# Fitting an antibody Fv to a charged face of the ribonuclease P protein

A surface rich in arginine and lysine is an awkward one to cover. Its long, flexible side chains are well solvated, and a binder that displaces their water must offer suitable contacts in return. The target here, the ribonuclease P protein component from Cytophagales, presents such a surface, with acidic and hydrophobic residues set among the basic ones. The binder is an antibody Fv.

Target sequence: MSQTFKKYERLCHKKVIESLFDRGNPLNKSFAVYPIRVIYQKTEKEQLAPKVLFSVSKRSFKKAVDRNLLKRRLREAYRLHKSLVSNPQLNIVFLYTPRVETSYQEIEKAMVSILQRIQ

Starting Fv: VH: QVQLQQSGPRLVRPSQTLSLTCAISGDSVSSTIIEWSWIRQSPSRGLEWLGRTIYLSEWKNYYAVSVKSRITVNPDTSRNQFTLQLNSVTPEDTALYYCARSGDREENYQYFEYWGQGTLVTVSS VL: QSALTQPASVSGSPGQSITISCTGTSSNDIEYKEVSWYQQHPDKAPKVLLYDVSQRPSGVSSRFSGSKSGNTASLTISGLQAEDQADYHCSSYTDSVEDVFGGGTKLTVL

Backbone model:
């Protein structure tokens, strides 16, 4: 499997994103492995690979450069390890949870753990 | 600053409907993804979540199984408030009632950040 | 009957550290769920101390810290002060996403 991150892997449809943030949605599953929290759902819509979103809170990091650094670390860890997810019919949000920066190595370790568990 | 102001009667007779109002300032009840909840507290049960309303292009309501047959939570966008209606009350519904806000548009953290001041409701004949 | 189990009470002396536990049940496991902690002084609404196990909102003292190991979350208060005397509640949610609270822990500062 390619380790690139393609446009069709981006979760960008507003209603789908909102549905993932509805805790009462029975399609949603959620768990955390510090420093990441994941929310995901199965979709009936045919897609080539999981659609993913990476989120870093403006409340936690007021400078865009800091948020973009952390988003880039999340995306890179996912890109390198996404083959651990066998089901392409998933919509996924990865949330960076701490209010302090963590290393790429911590983010990568958590991402691998998360991806091994998503089924 | 978000503030929640509660109002409603403090005494309700058994079999009647308990109705409470939570007025919101500093935010909109129709803010997308934001959750508006009712929580009560009694010595015998501690804190007990009753239900919530949330706007996601449409209104959705979620209720605790223990009260699901008797509860309604209604948003009111024109008055920027939301209400609790609990039907067929018994003395077991005597509690301190709170409204609370959780959620954030860009943060999916589960915690009740803002609480009303509380309304002690006694159900007694 | 609480969905989450907390000790009924704990005590400590000023300056010491104390820990309050919050354990899920077999029907409501919290190992992979968010956990939050609330402080409640008499006649006051609860106030959030921690969310998502260990995260502090703005304005909450670093004396409050949280962790989770398996099905048990812990709140630790270091440098205990008289004003820490209060009730402490943990919170999480069921698999059907009903919010749930522990039975509460009364902290006495000796």

All structures are predictions, and the binding outcomes are computed from them rather than measured. Residues are numbered sequentially along each chain, not by an antibody convention. Each variant is compared with the parent sequence, meaning the best design up to that point.

In the starting model, CDR-H1 and CDR-H2 meet a target helix bearing Glu18 and Phe21. Just beyond that helix, target Arg23 forms salt bridges with heavy-chain Glu35 and light-chain Asp99. CDR-H3 reaches the target loop containing Ser57, Lys58 and Arg59, while light-chain Glu34 pairs with Arg37 on a target strand.

## Light-chain R56K

The R56K mutation in CDR-L2 leaves predicted binding about the same. Light-chain Arg56 only grazes target Arg99. The lysine makes a hydrogen bond to that residue through its backbone, while light-chain Tyr51 loses its own bond to it. The two effects may offset each other, and the parent sequence is kept.

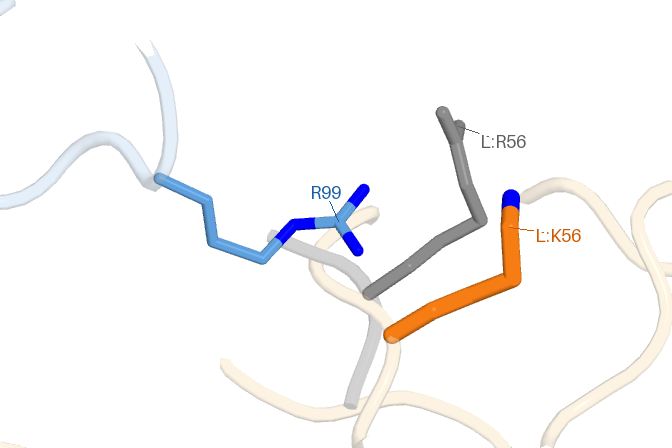
Light-chain R56K beside target Arg99, with the old side chain in gray, the new one in orange and the target in blue. Each close-up shows one of several predicted models, with close polar atoms joined by dashes; only those that persist from model to model count as bonds in the text.

## Light-chain D52N

D52N, also in CDR-L2, is predicted to be tolerated, with no clear benefit. Light-chain Asp52 makes only marginal contact with target Ala32, Arg37 and Thr97, and asparagine has no consistent partner. The negative charge seems to contribute little at this fringe position. The mutation is not carried forward.

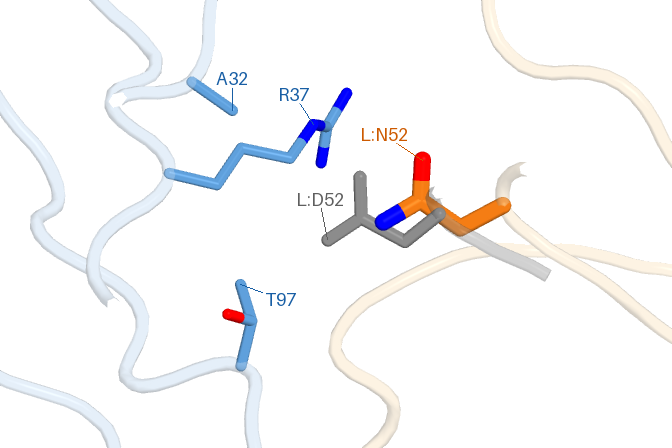
Light-chain D52N with target Ala32, Arg37 and Thr97.

## Heavy-chain Y111R

With Y111R in CDR-H3, computed binding holds level. Heavy-chain Tyr111 hydrogen-bonds to target Arg59, whereas arginine lies against target Arg23, bringing like charges together. Heavy-chain Glu107 loses its hold on target Ser57, but the backbone of heavy-chain Glu106 bonds to that serine instead. The loop appears to trade contacts without net benefit, so tyrosine stays.

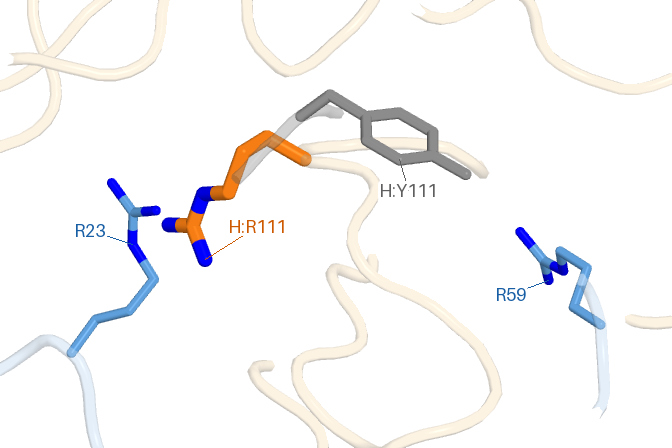
Heavy-chain Y111R with target Arg23 and Arg59.

## Heavy-chain R52Q

R52Q in CDR-H2 brings a large predicted loss. Heavy-chain Arg52 sits close to target Arg23, so a neutral replacement might be expected to relieve repulsion. However, the variant cannot be placed reliably on the target, which leaves no trustworthy contacts to explain the result. Arginine is retained.

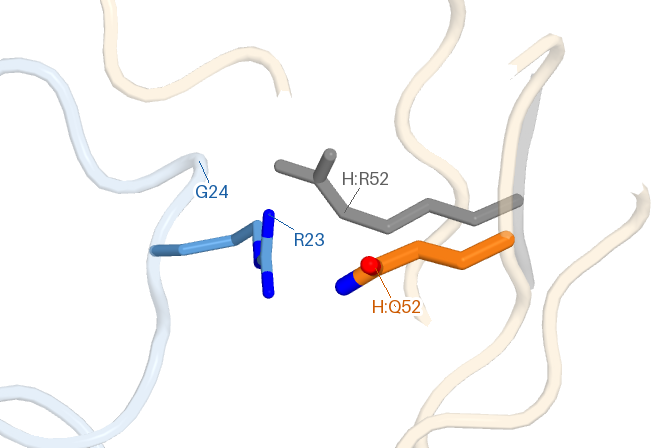
Heavy-chain R52Q with target Arg23 and Gly24.

## Heavy-chain I33Y

Predicted binding is much stronger with I33Y in CDR-H1. Heavy-chain Ile33 rests against target Phe21, while tyrosine covers both Phe21 and Glu18, about one turn apart on the target helix. A broad aromatic ring plausibly fits this face better than a compact, branched side chain.

The predicted gain comes even though heavy-chain Thr32 loses a hydrogen bond to target Glu18 and heavy-chain Glu107 fits less closely against target Ser57. This variant becomes the parent sequence.

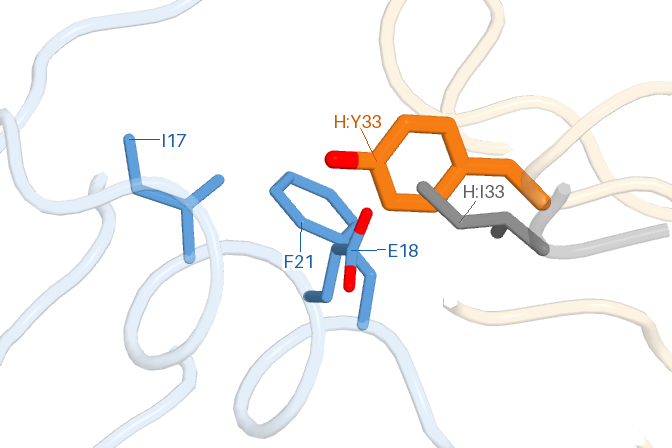
Heavy-chain I33Y with target Ile17, Glu18 and Phe21.

## Heavy-chain S102F

Adding S102F in CDR-H3 makes no appreciable difference to computed binding. Heavy-chain Ser102 has no regular partner on the target, and phenylalanine reaches far enough to lie against target Arg23. Elsewhere, the loop's contacts shift: heavy-chain Arg105 leaves target Phe21, and heavy-chain Glu107 gains contact with that ring but loses a hydrogen bond to target Ser57. These exchanges may cancel the value of the added surface. The parent sequence still carries I33Y alone.

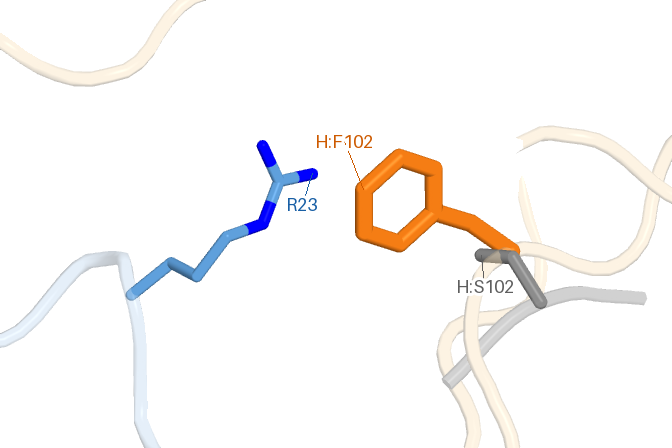
Heavy-chain S102F beside target Arg23.

## Heavy-chain E106R

The charge reversal E106R in CDR-H3 is predicted to be advantageous. In the parent sequence, heavy-chain Glu106 touches target Lys58 and bonds through its backbone to target Ser57. Arginine instead lies against target Phe21, with its backbone bonded to target Ser55. Neighboring heavy-chain Arg105 moves from target Phe21 to Arg23.

Adding positive charge against a basic protein looks unpromising, but arginine also offers a long aliphatic stem and a flat guanidinium group, both good partners for an aromatic ring. That local fit may matter more than overall charge. The parent sequence is now I33Y/E106R.

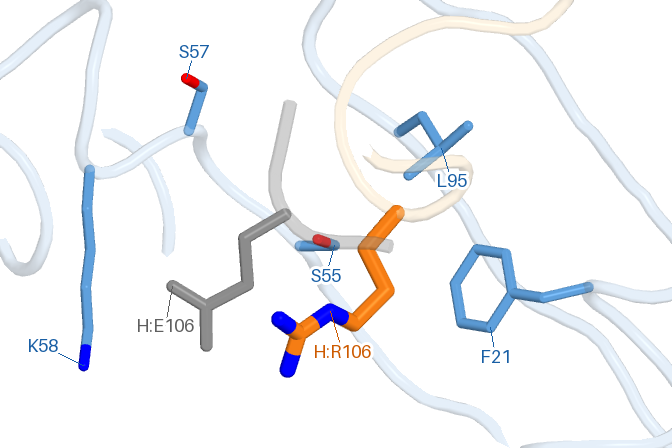
Heavy-chain E106R with target Phe21, Ser55, Ser57, Lys58 and Leu95.

## Heavy-chain S102F on I33Y/E106R

In this background, S102F makes computed binding go up. As before, phenylalanine supplies a contact with target Arg23 that serine lacks. This time heavy-chain Arg105 withdraws from the like-charged target Arg23 and returns to Phe21, although it also approaches target Arg37.

The two S102F variants differ only at heavy-chain position 106, so the predicted value of the ring depends on that residue. Perhaps phenylalanine now displaces an unfavorable arginine pairing, where earlier it disturbed useful contacts. I33Y/S102F/E106R becomes the parent sequence.

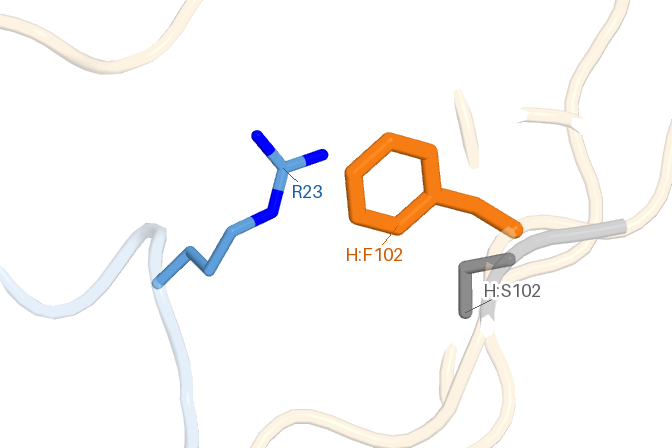
Heavy-chain S102F beside target Arg23 in the I33Y/E106R background.

## Heavy-chain L56H

L56H in CDR-H2 gives weaker predicted binding. Heavy-chain Leu56 nestles against target Glu18 and Asp22. Histidine keeps those contacts, reaches target Phe21 and hydrogen-bonds to the Glu18 backbone. Across the interface, however, heavy-chain Asn108, Tyr109 and Tyr111 lose interactions with target Tyr96, Arg99 and Arg59, respectively. The local additions may come at the expense of CDR-H3, and leucine is kept.

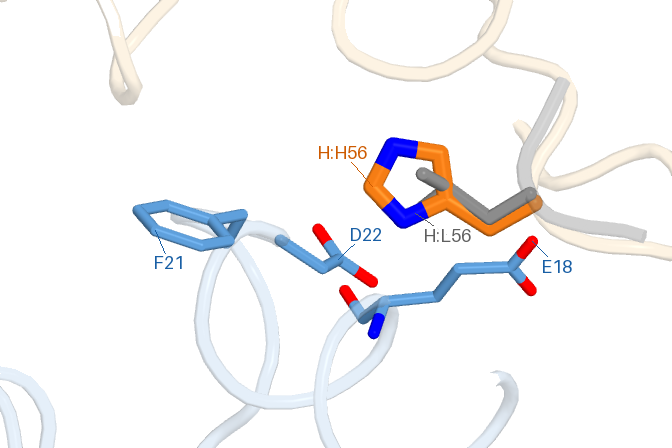
Heavy-chain L56H with target Glu18, Phe21 and Asp22.

## Heavy-chain Y33I

Computed binding goes down when Y33I restores the starting residue in CDR-H1. Here isoleucine touches both target Glu18 and Phe21, as tyrosine does, so simply reaching both residues cannot explain the preference. The ring may cover them more fully or help seat CDR-H3. Without it, heavy-chain Arg105 leaves target Ile39, and heavy-chain Glu107 loses its backbone bond to target Ser57. Tyrosine remains in the parent sequence.

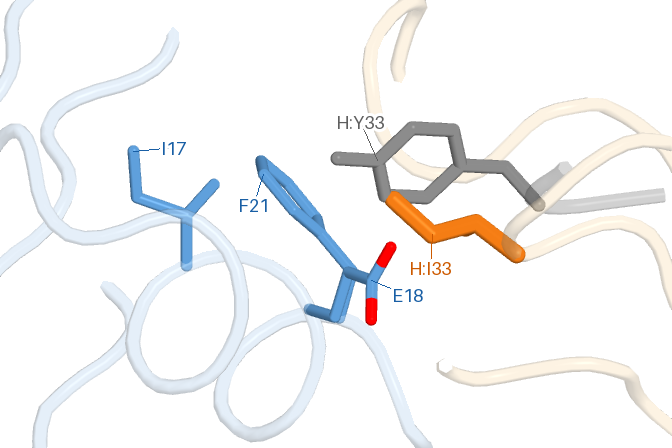
Heavy-chain Y33I with target Ile17, Glu18 and Phe21.

## Heavy-chain R52V

R52V in CDR-H2 is predicted to be damaging. Valine removes the positive charge that heavy-chain Arg52 holds near target Arg23, but makes no lasting target contact itself. Heavy-chain Phe102 also parts from target Arg23, and heavy-chain Ser57 loses its backbone bond to target Glu18. This suggests that the arginine helps organize the surrounding binding surface. The variant is set aside.

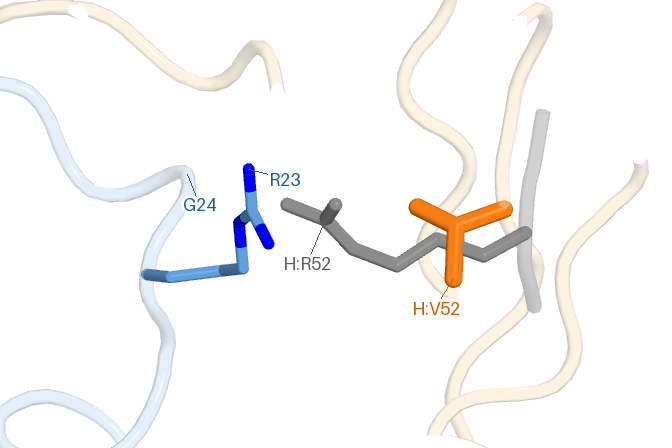
Heavy-chain R52V with target Arg23 and Gly24.

## Heavy-chain E107Y

A predicted loss follows E107Y in CDR-H3. Heavy-chain Glu107 hydrogen-bonds to target Ser57 and to the backbone of target Lys58 and Arg59. Tyrosine leans against target Val56 and Ser57 but makes none of those bonds. A carboxylate can accept hydrogen bonds from several directions, which probably suits this loop better than a bulky phenol does. Glutamate stays.

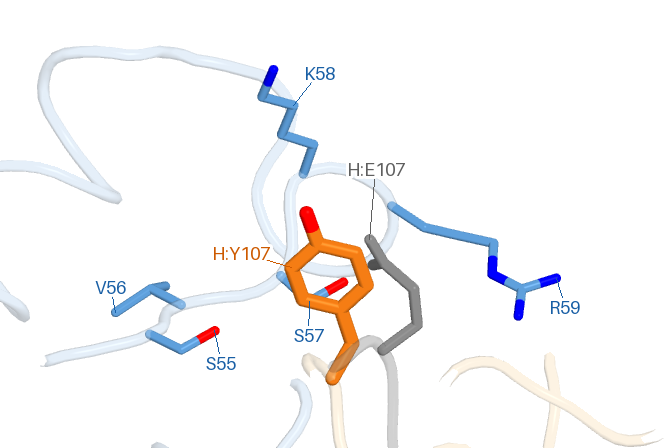
Heavy-chain E107Y with the target segment from Ser55 to Arg59.

## Light-chain R56E

Reversing a CDR-L2 charge with R56E leaves predicted binding essentially unchanged. Arginine and glutamate both bond to target Arg99 through their backbone, an interaction that requires no particular side chain. Together with the earlier lysine variant, this suggests that charge matters little here. The parent sequence stands.

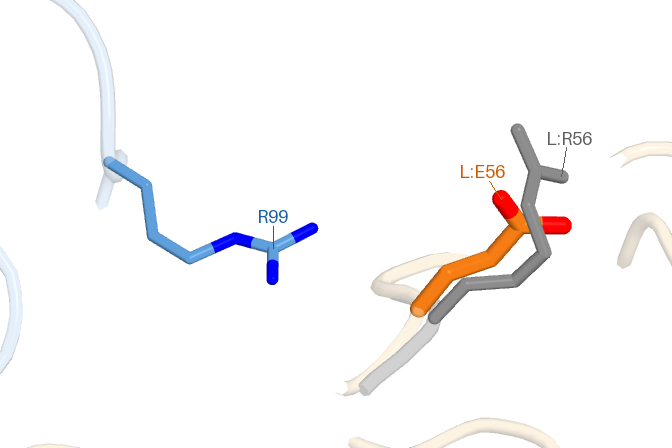
Light-chain R56E beside target Arg99.

## Heavy-chain E35R

With E35R in CDR-H1, predicted binding is weaker. The salt bridge from heavy-chain Glu35 to target Arg23 gives way to a close approach of positive charges, the likely source of the penalty. New salt bridges link heavy-chain Arg52 to target Asp22 and light-chain Asp52 to target Arg37, but apparently do not compensate. The mutation is not adopted.

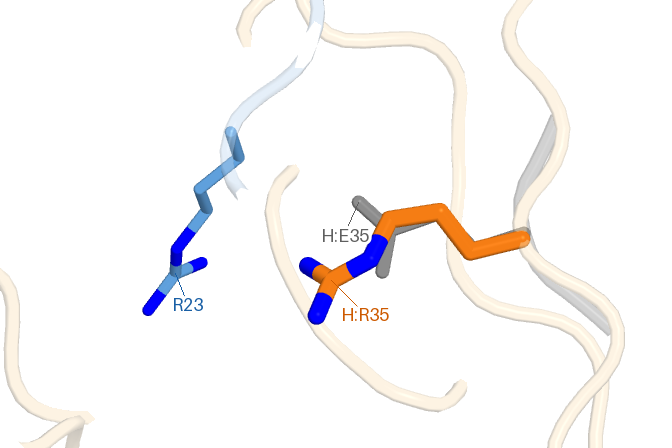
Heavy-chain E35R beside target Arg23.

## Heavy-chain R52Q on I33Y/S102F/E106R

Computed binding goes down sharply when R52Q is made in this parent sequence. Glutamine removes the like charge beside target Arg23 and only brushes that residue. Heavy-chain Ser57 and Glu107 lose their backbone bonds to target Glu18 and Ser57, respectively, and heavy-chain Arg105 leaves target Ile39.

These scattered losses again suggest a structural role for heavy-chain Arg52, which is retained. The contacts do not establish why glutamine is more costly than valine.

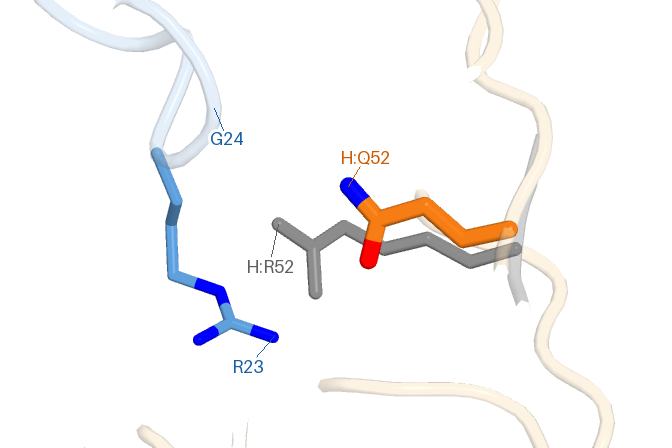
Heavy-chain R52Q with target Arg23 and Gly24 in the I33Y/S102F/E106R background.

## Heavy-chain I33Y/S102F/E106R

The best design in the series carries heavy-chain I33Y/S102F/E106R and an unchanged light chain. Its interface is modelled with confidence, and its predicted binding is much stronger than that of the starting Fv.

Final Fv: VH: QVQLQQSGPRLVRPSQTLSLTCAISGDSVSSTYIEWSWIRQSPSRGLEWLGRTIYLSEWKNYYAVSVKSRITVNPDTSRNQFTLQLNSVTPEDTALYYCARFGDRRENYQYFEYWGQGTLVTVSS VL: QSALTQPASVSGSPGQSITISCTGTSSNDIEYKEVSWYQQHPDKAPKVLLYDVSQRPSGVSSRFSGSKSGNTASLTISGLQAEDQADYHCSSYTDSVEDVFGGGTKLTVL

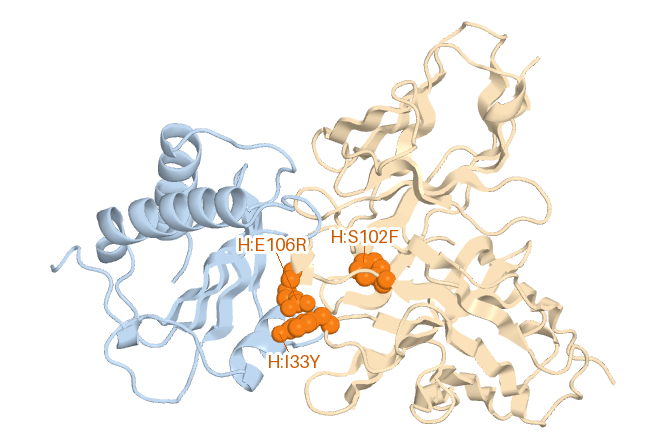
The whole final complex, with the target in pale blue, the Fv in pale orange and the side chains that differ from the start as orange spheres.

## What this target wants from a binder

The predictions favor large side chains with flat faces around target Phe21 and Arg23. Heavy-chain Tyr33 covers the helix, heavy-chain Arg106 adds contact with target Phe21, and heavy-chain Phe102 lies against target Arg23. The phenylalanine shows a predicted benefit only once heavy-chain Arg106 is present.

They also favor carboxylates with specific partners: heavy-chain Glu35 for target Arg23, and heavy-chain Glu107 for the target loop from Ser57 to Arg59. Heavy-chain Glu113, light-chain Glu34 and light-chain Asp99 form further modelled salt bridges, although no variant tests them. Charge changes at the peripheral light-chain positions 52 and 56 make little predicted difference.

Within the heavy chain, the predictions argue against isoleucine at 33, arginine at 35, histidine in place of leucine at 56 and tyrosine at 107. They also favor keeping heavy-chain Arg52 despite its like-charged neighbor on the target, since both replacements tried remove that apparent repulsion yet weaken predicted binding.